The target, a bacterial GIY-YIG nuclease family protein: MKRPVIYILSNERNTVLYIGVTSNLIQRVYQHKHKTIRGFSAKYNLTKLVYFETFDDMDNAITREKRLKQWHRRWQERLIGEMNPDWRDLYFDII

The starting antibody Fv: VH: QITLKESGPTLVKPTQTLTLTCTFSGFSFSTGFYAISWIRQPPGKALEWLASIDPDGFTSNNPSLKSRLTVTKDTSKNQVVLTMTNMDPVDTATYYCARTDFKTASHDAFDVWGQGTLVTVSS VL: DIQMTQSPSSLSTSVGDRVTITCRASQGIYSNLAWYQQKPGKAPKLLIYAASSLQSGVASRFSGSGSGTDFTFTISSLQPEDVATYFCQQYISFQPTFGQGTKLEIK

Folding the sequences together gives this model.
């Protein structure tokens, strides 16, 4: 069953973040890791899944994504740290 | 267990500056994903959002009030302070403070409100 | 800014009746809409967020629906304690705005 998900990717050093939304998290992160998606994440090698959050409908997921993009970086880092204090690649936990 | 309470003068004269304090408890403002907002309601009229502040001191103000508003915080005292300059009789209203929790799906909805304080502006 | 228009402005109905109140946004807000109950002399109480999600501790007779610009608030079976003013609020922008309210009375 596909569910709307927001996710955050980082580079290896956790210095650059990318926030996205998808209906298929495993597939989307795989695509980022294998650089089959052009754009910001490919340009900066953002392949580590550091945060995700599921939703019941796409409108709420899109709204959350837009809000998270507007947060200052310290809040984004605090949010990541609550789910993933070690900033591990969560991709290997969901496959 | 979460509480917000407004305090300050209930009567001010035209042109004076209003200072209201919101004192809150039952949650960790400094380490959370919250904002405290000021919202007023003139008698018999709709609610009007005034200003918001977050734990890092970032603020937003209602642009229609033309910089009459200043909001500050003292996280060590669990307080947020609204200052509103050049008060006028049309500013007579019940003033509320309210909390937003950005971590949940309710985001910018106001999940907890203070009881409100009526401020009357008259000579 | 985004204007919120409620209908009707007042409503008088009987205990046990189904109550419907509408709210229209002047532009699309997705599901960024909340409903509040305000009893005379009291602070507003959040009932519904995200257009249709029931706030914790709120009775199940309250519900909301809609997205985009048109939203509906429903009380499935009116109770005496539901006498209040109800209003919507959009929160898609950094400047939240509120509807003018609907005064609900029991005849």
């Amino acid at each position: 069953m596909k569910r709307p998900v927001i996710y955050i990717l980082s580079n290896e050093r956790n210095t650059v973040l990318y926030i996205g939304v998808t209906s298929n998290l495993i597939q989307r992160v795989y695509q980022h890791k294998h650089k089959t998606i052009r754009g910001f994440s490919a340009k900066y090698n953002l392949t580590k899944l550091v945060y995700f959050e599921t939703f019941d409908d796409m409108d709420n997921a899109i709204t959350r994504e837009k809000r998270l993009k507007q947060w200052h970086r310290r809040w984004q880092e605090r949010l990541i740290g609550e789910m993933n204090p070690d900033w591990r690649d969560l991709y290997f936990d969901i496959i | 267990q979460i509480t917000l309470k407004e305090s300050g003068p209930t009567l001010v004269k035209p042109t004076q500056t209003l200072t209201l304090t919101c004192t809150f408890s039952g949650f960790s403002f400094s380490t959370g994903f919250y904002a405290i907002s000021w919202i007023r309601q003139p008698p018999g009229k709709a609610l009007e959002w005034l200003a918001s502040i977050d734990p890092d001191g970032f603020t937003s103000n209602n642009p229609s009030l033309k910089s009459r508003l200043t909001v500050t915080k003292d996280t060590s005292k669990n307080q947020v302070v609204l200052t509103m300059t050049n008060m006028d009789p049309v500013d007579t209203a019940t003033y509320y403070c309210a909390r937003t929790d950005f971590k949940t799906a309710s985001h910018d909805a106001f999940d907890v409100w203070g009881q409100g304080t009526l401020v009357t502006v008259s000579s | 800014d985004i204007q919120m228009t409620q209908s009707p402005s007042s409503l008088s109905t009987s205990v046990g009746d189904r109550v419907t109140i509408t709210c229209r946004a002047s532009q699309g807000i997705y599901s960024n809409l909340a409903w509040y109950q305000q009893k005379p002399g009291k602070a507003p109480k959040l009932l519904i967020y995200a257009a249709s999600s029931l706030q914790s501790g709120v009775a199940s007779r309250f519900s909301g629906s809609g997205s985009g610009t048109d939203f509906t608030f429903t009380i499935s079976s009116l109770q005496p304690e539901d006498v209040a003013t109800y209003f919507c609020q959009q929160y898609i922008s950094f400047q939240p705005t509120f509807g003018q309210g609907t005064k609900l009375e029991i005849k």

The site was largely helical, with a loop at target W71 and H72. The antibody's heavy chain (HC) covered a hydrophobic patch of target W71, W75 and L79, bordered by R64, R74, R78 and E82. Its light chain (LC) lay along target K66, R67 and Q70, on a helix that also carried D59, N60, I62 and T63. Residues are numbered sequentially along each chain. All structures here were modeled, so every effect on binding is a prediction, not a measurement. Each variant was made from, and compared with, the best design so far, called the reference.

HC F33L/F102L replaced two aromatic rings with leucines. HC F33 had rested against target W71, W75, R78, L79 and E82, while HC F102 had touched the same tryptophans and hydrogen-bonded to target R64 through its backbone. The variant was predicted to bind more weakly and was dropped. It could not be placed reliably on the target. Leucine may cover tryptophan less well than a flat ring does, but neither mutation was tested alone.

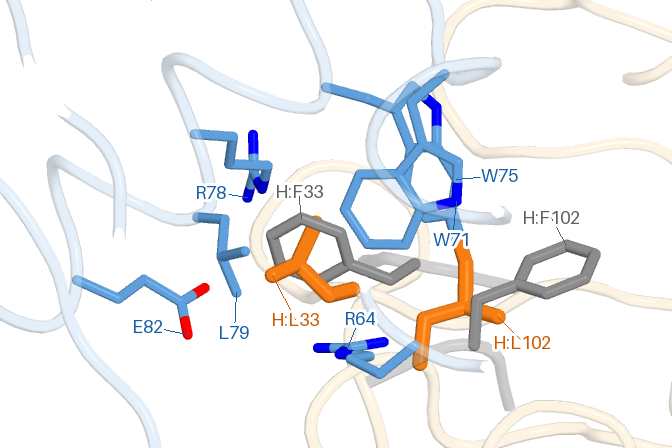
HC F33L/F102L near target R64, W71, W75 and R78, with old side chains in gray, new ones in orange and target residues in blue. Each close-up shows one of several predicted models, with close polar atoms joined by dashes; the text follows the consensus of the predictions, so the two can differ.

LC Y30E/I92E introduced two acids. LC Y30 had hydrogen-bonded to target K66, and the backbone of LC I92 to target R67. The result was a predicted loss, with no dependable model of the contacts. Having basic target residues nearby was apparently not enough to make this pair favorable.

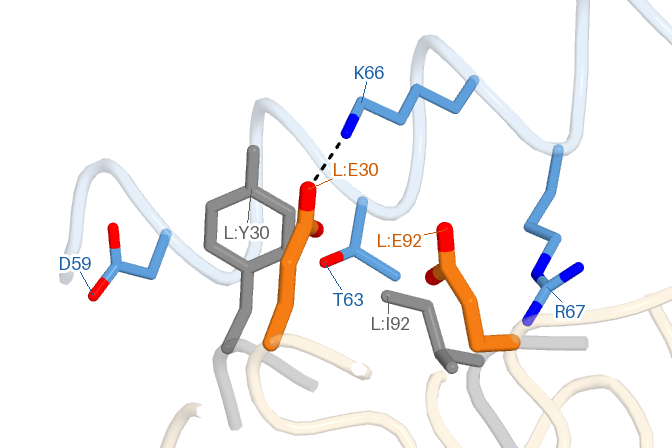
LC Y30E/I92E beside target D59, T63, K66 and R67.

LC A50R put a long, basic side chain where alanine had only grazed target N60. It was predicted to be tolerated, and the reference stood. The arginine settled against target N60, but the added contact may only have offset the cost of ordering a flexible side chain.

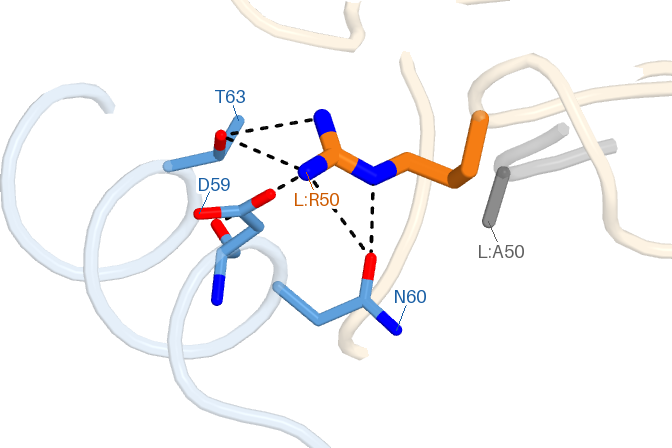
LC A50R with target D59, N60 and T63.

HC K103A shortened a lysine that had formed a salt bridge with target E82 and a backbone hydrogen bond to target R64. This was predicted to impair binding. The new arrangement was uncertain, but alanine keeps the backbone and loses the charge, so the missing salt bridge was the likely cause.

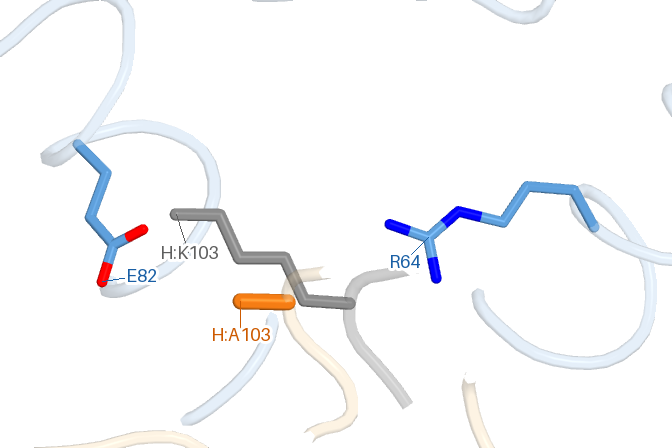
HC K103A with target R64 and E82.

HC F102H/H107S changed two residues of the third HC binding loop. HC F102 had lain against target W71 and W75, and HC H107 against target R64. The variant was predicted to bind more tightly and became the reference. HC H102 kept the tryptophan contacts and the backbone bond to target R64, while HC S107 touched and hydrogen-bonded to target R67. Backbone bonds from HC K103 to target R64 and from LC I92 to target R67 were lost. Histidine probably preserved the ring packing while serine offered a small polar partner, though neither could be credited separately.

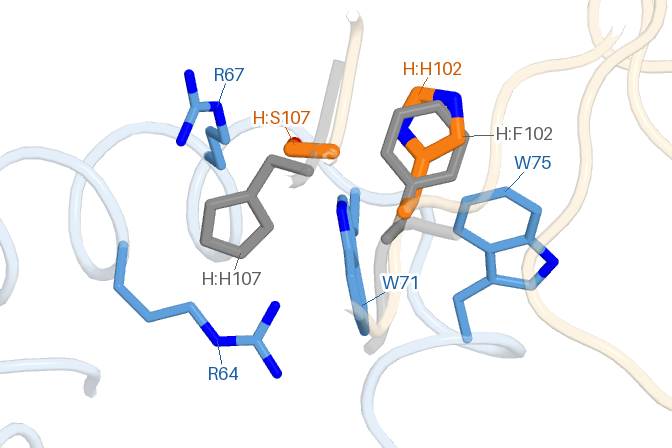
HC F102H/H107S among target R64, R67, W71 and W75.

HC T31R/LC Y30L altered a threonine that had brushed target R78 and a tyrosine that now leaned on target D59. Predicted binding was about unchanged, so neither mutation was kept. HC R31 still scarcely reached target R78, and LC L30 met target I62. HC K103 regained its bond to target R64 and LC S67 bonded to target D59, but HC S107 lost its packing against target R67. These shifts may have balanced out.

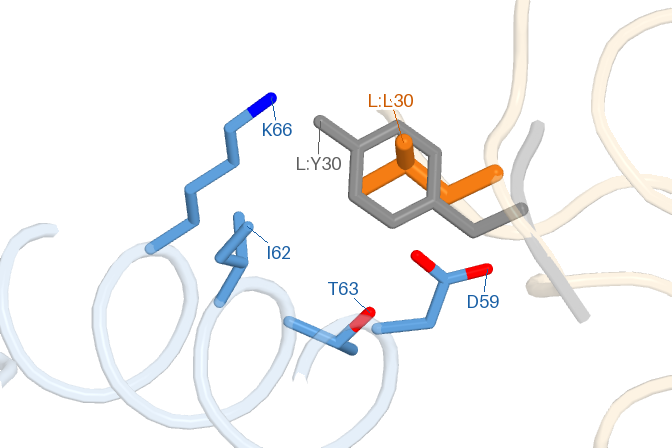
LC Y30L beside target D59, I62, T63 and K66.

HC F58G/LC Y30D removed the rings that had touched target H72 and D59, respectively. A large predicted loss followed, and no trustworthy complex emerged. Glycine may have left target H72 uncovered, and aspartate may have repelled target D59, but the two effects could not be separated.

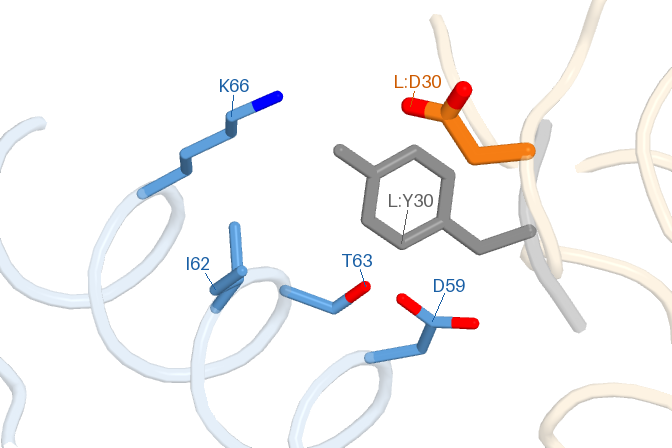
LC Y30D beside target D59, I62, T63 and K66.

LC Y30P exchanged the tyrosine resting on target D59 for proline. It was predicted to be damaging in this reference, and its contacts could not be established. Proline restricts the backbone, which perhaps did not suit the first LC binding loop as it was then arranged.

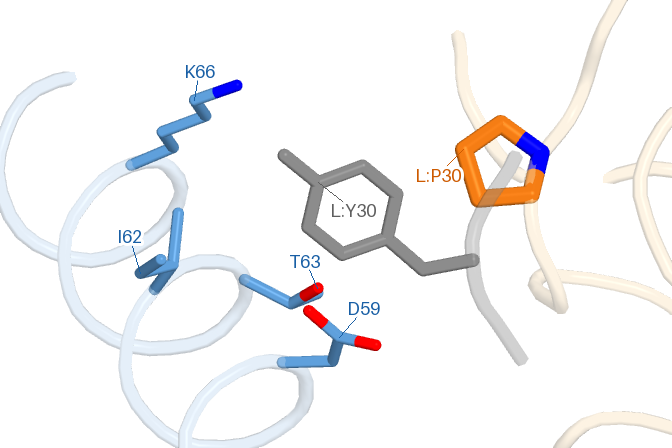
LC Y30P near target D59, I62, T63 and K66.

LC F94N placed a small amide where phenylalanine had made only glancing contact with target Q70. The mutation was predicted to be neutral and was not carried forward. The asparagine found no lasting partner, and HC S107 stopped packing against target R67. Neither side chain at LC 94 seemed to contribute much in this setting.

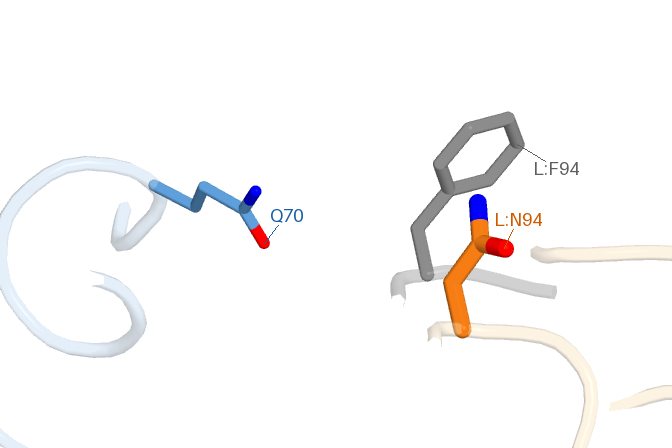
LC F94N with target Q70.

LC N32A removed an amide that had hydrogen-bonded to target T63 and R67. It was predicted to improve binding, and this variant became the reference. The alanine only skimmed target T63, and HC S107 lost its contacts with target R67. However, LC Y30 now lay against target K66, HC A105 reached target F55, and HC K103 recovered its backbone bond to target R64. A smaller residue may have let both chains seat better, outweighing the lost hydrogen bonds.

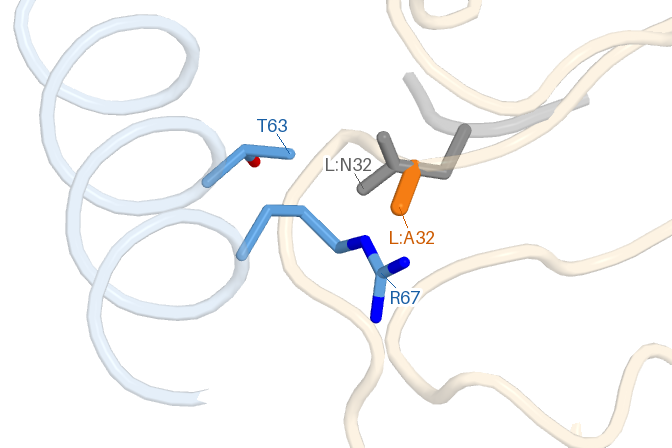
LC N32A with target T63 and R67.

LC Y30N replaced the tyrosine, by now nestled against target I62 and K66, with a short polar residue. The variant was predicted to bind more weakly. The asparagine touched target D59 instead. LC S31 traded its hydrogen bonds to target N60 and T63 for bonds to D59, and HC A105 left target F55. Giving up nonpolar contact with target I62 probably contributed.

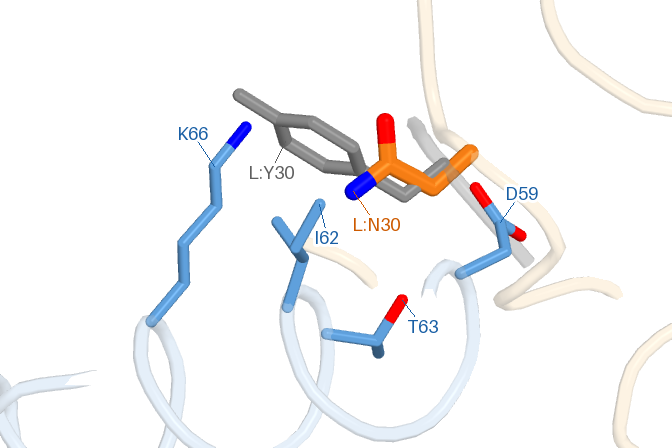
LC Y30N near target D59, I62, T63 and K66.

LC A32E put an acid where alanine had lightly touched target T63. This was predicted to be severely damaging, and the binding geometry was left unresolved. Since alanine had also outranked asparagine here, the position likely had little room for a larger, polar side chain.

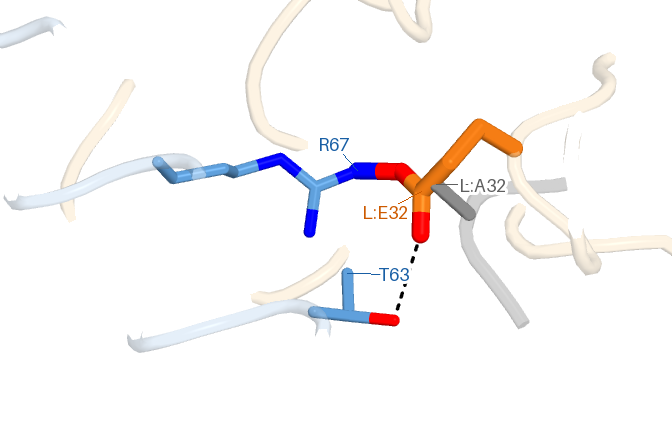
LC A32E with target T63 and R67.

HC D56R reversed the charge of an aspartate that had formed salt bridges with target R74 and R78 and a hydrogen bond to target W75. The predicted loss was large. No reliable structure showed the consequences, but an arginine facing arginines would be expected to turn attraction into repulsion.

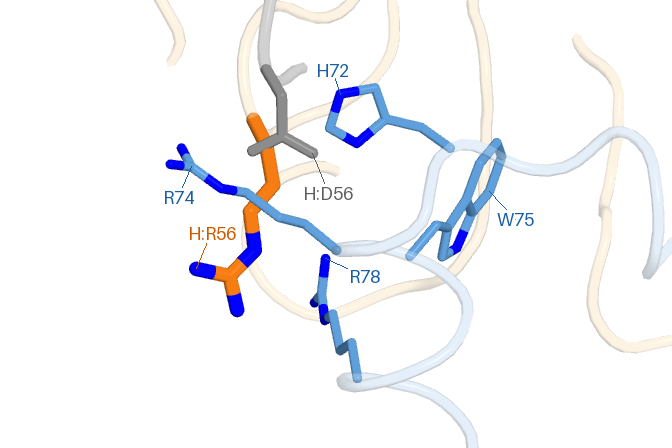
HC D56R among target H72, R74, W75 and R78.

HC F33I substituted a branched aliphatic residue for the ring spanning target W71, W75, R78, L79 and E82. It was predicted to impair binding. Isoleucine kept these contacts except the one with target E82, against which HC K103 now packed. HC A35 met target W75, whose hydrogen bond passed from HC D56 to HC D54. A broad ring probably fitted the patch better, even though isoleucine touched nearly the same residues.

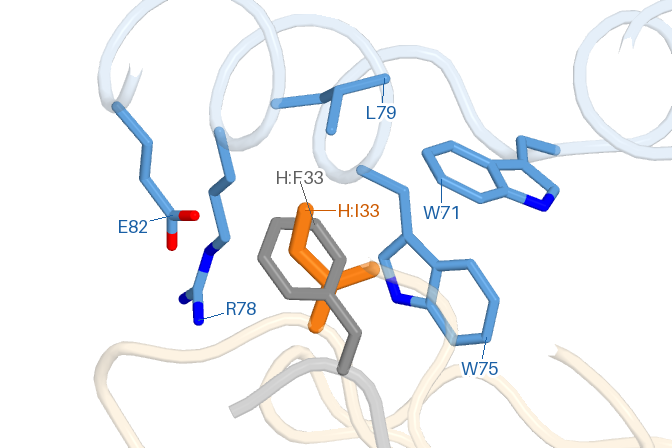
HC F33I against target W71, W75, R78, L79 and E82.

LC Y30E, this time alone, replaced the tyrosine lying on target I62 and K66. The variant was predicted to bind far more weakly. Glutamate kept both contacts and even formed a salt bridge with target K66, but it sat close to target D59. Repulsion between the acids, plus the cost of drawing a charge out of water, likely outweighed the new pairing.

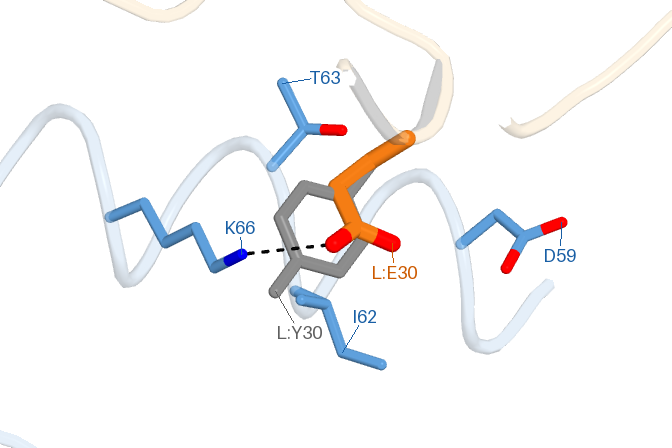
LC Y30E beside target D59, I62, T63 and K66.

LC Y30P was then made in the reference carrying LC A32, where the tyrosine contacted target I62 and K66. Here it was predicted to be advantageous and was kept. Proline held on to target I62, and LC S31 gained a hydrogen bond to the backbone of target D59. Only LC N32A distinguished this from the earlier proline variant, suggesting that alanine let the loop sit in a way that suited a rigid residue.

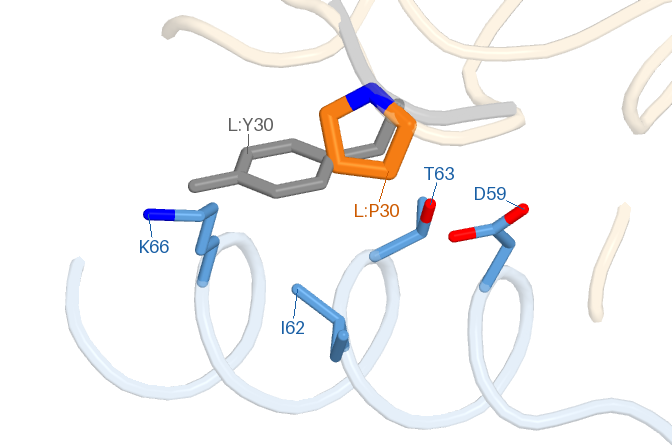
LC Y30P with target D59, I62, T63 and K66.

LC F94N was made again in this new reference, where the phenylalanine's backbone hydrogen-bonded to target Q70. It gave a predicted gain and was retained. The asparagine lay against target Q70 and hydrogen-bonded to both Q70 and R67, while the backbone bond of LC I92 moved from target Q70 to R67. The intervening mutations at LC 30 and 32 had probably brought these partners within the amide's reach.

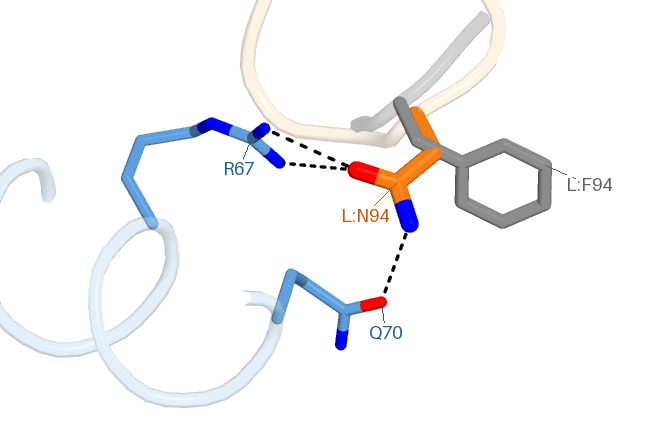
LC F94N with target R67 and Q70.

The best design combined HC F102H/H107S with LC Y30P/N32A/F94N. It was predicted to bind far more tightly than the start, and its interface was modeled with confidence.

Its sequence: VH: QITLKESGPTLVKPTQTLTLTCTFSGFSFSTGFYAISWIRQPPGKALEWLASIDPDGFTSNNPSLKSRLTVTKDTSKNQVVLTMTNMDPVDTATYYCARTDHKTASSDAFDVWGQGTLVTVSS VL: DIQMTQSPSSLSTSVGDRVTITCRASQGIPSALAWYQQKPGKAPKLLIYAASSLQSGVASRFSGSGSGTDFTFTISSLQPEDVATYFCQQYISNQPTFGQGTKLEIK

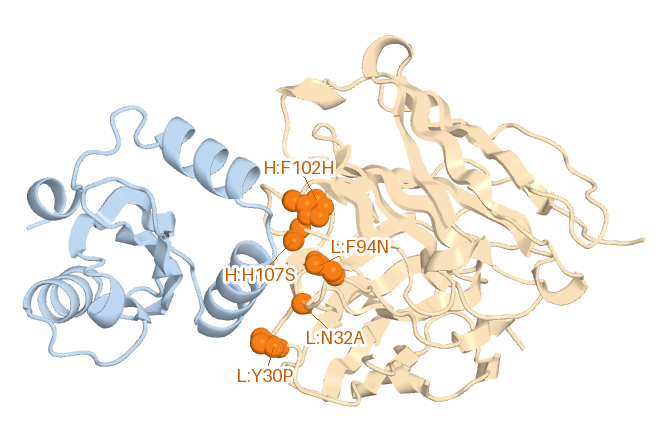
The whole final complex, with the target in pale blue, the binder in pale orange and side chains that differ from the start as orange spheres.

On the HC side, the predictions favored flat rings over target W71 and W75, with phenylalanine at HC 33 and histidine at HC 102, the latter tested only alongside serine at HC 107. Around them they favored complementary charges: an acid at HC 56 for target R74 and R78, and a base at HC 103 for target E82. HC F58 on target H72 and the salt bridge from HC D108 to target R67 also persisted, though neither was tested alone.

On the LC side, they favored a small alanine at LC 32 and, with it in place, proline at LC 30 against target I62 and K66. In that setting LC S31 hydrogen-bonded to target D59, N60 and T63, and an amide at LC 94 suited target R67 and Q70. They disfavored aliphatic replacement of HC F33, charge reversal at HC 56, removal of the HC 103 charge, glutamate at LC 32, and asparagine or an acid at LC 30, close to target D59.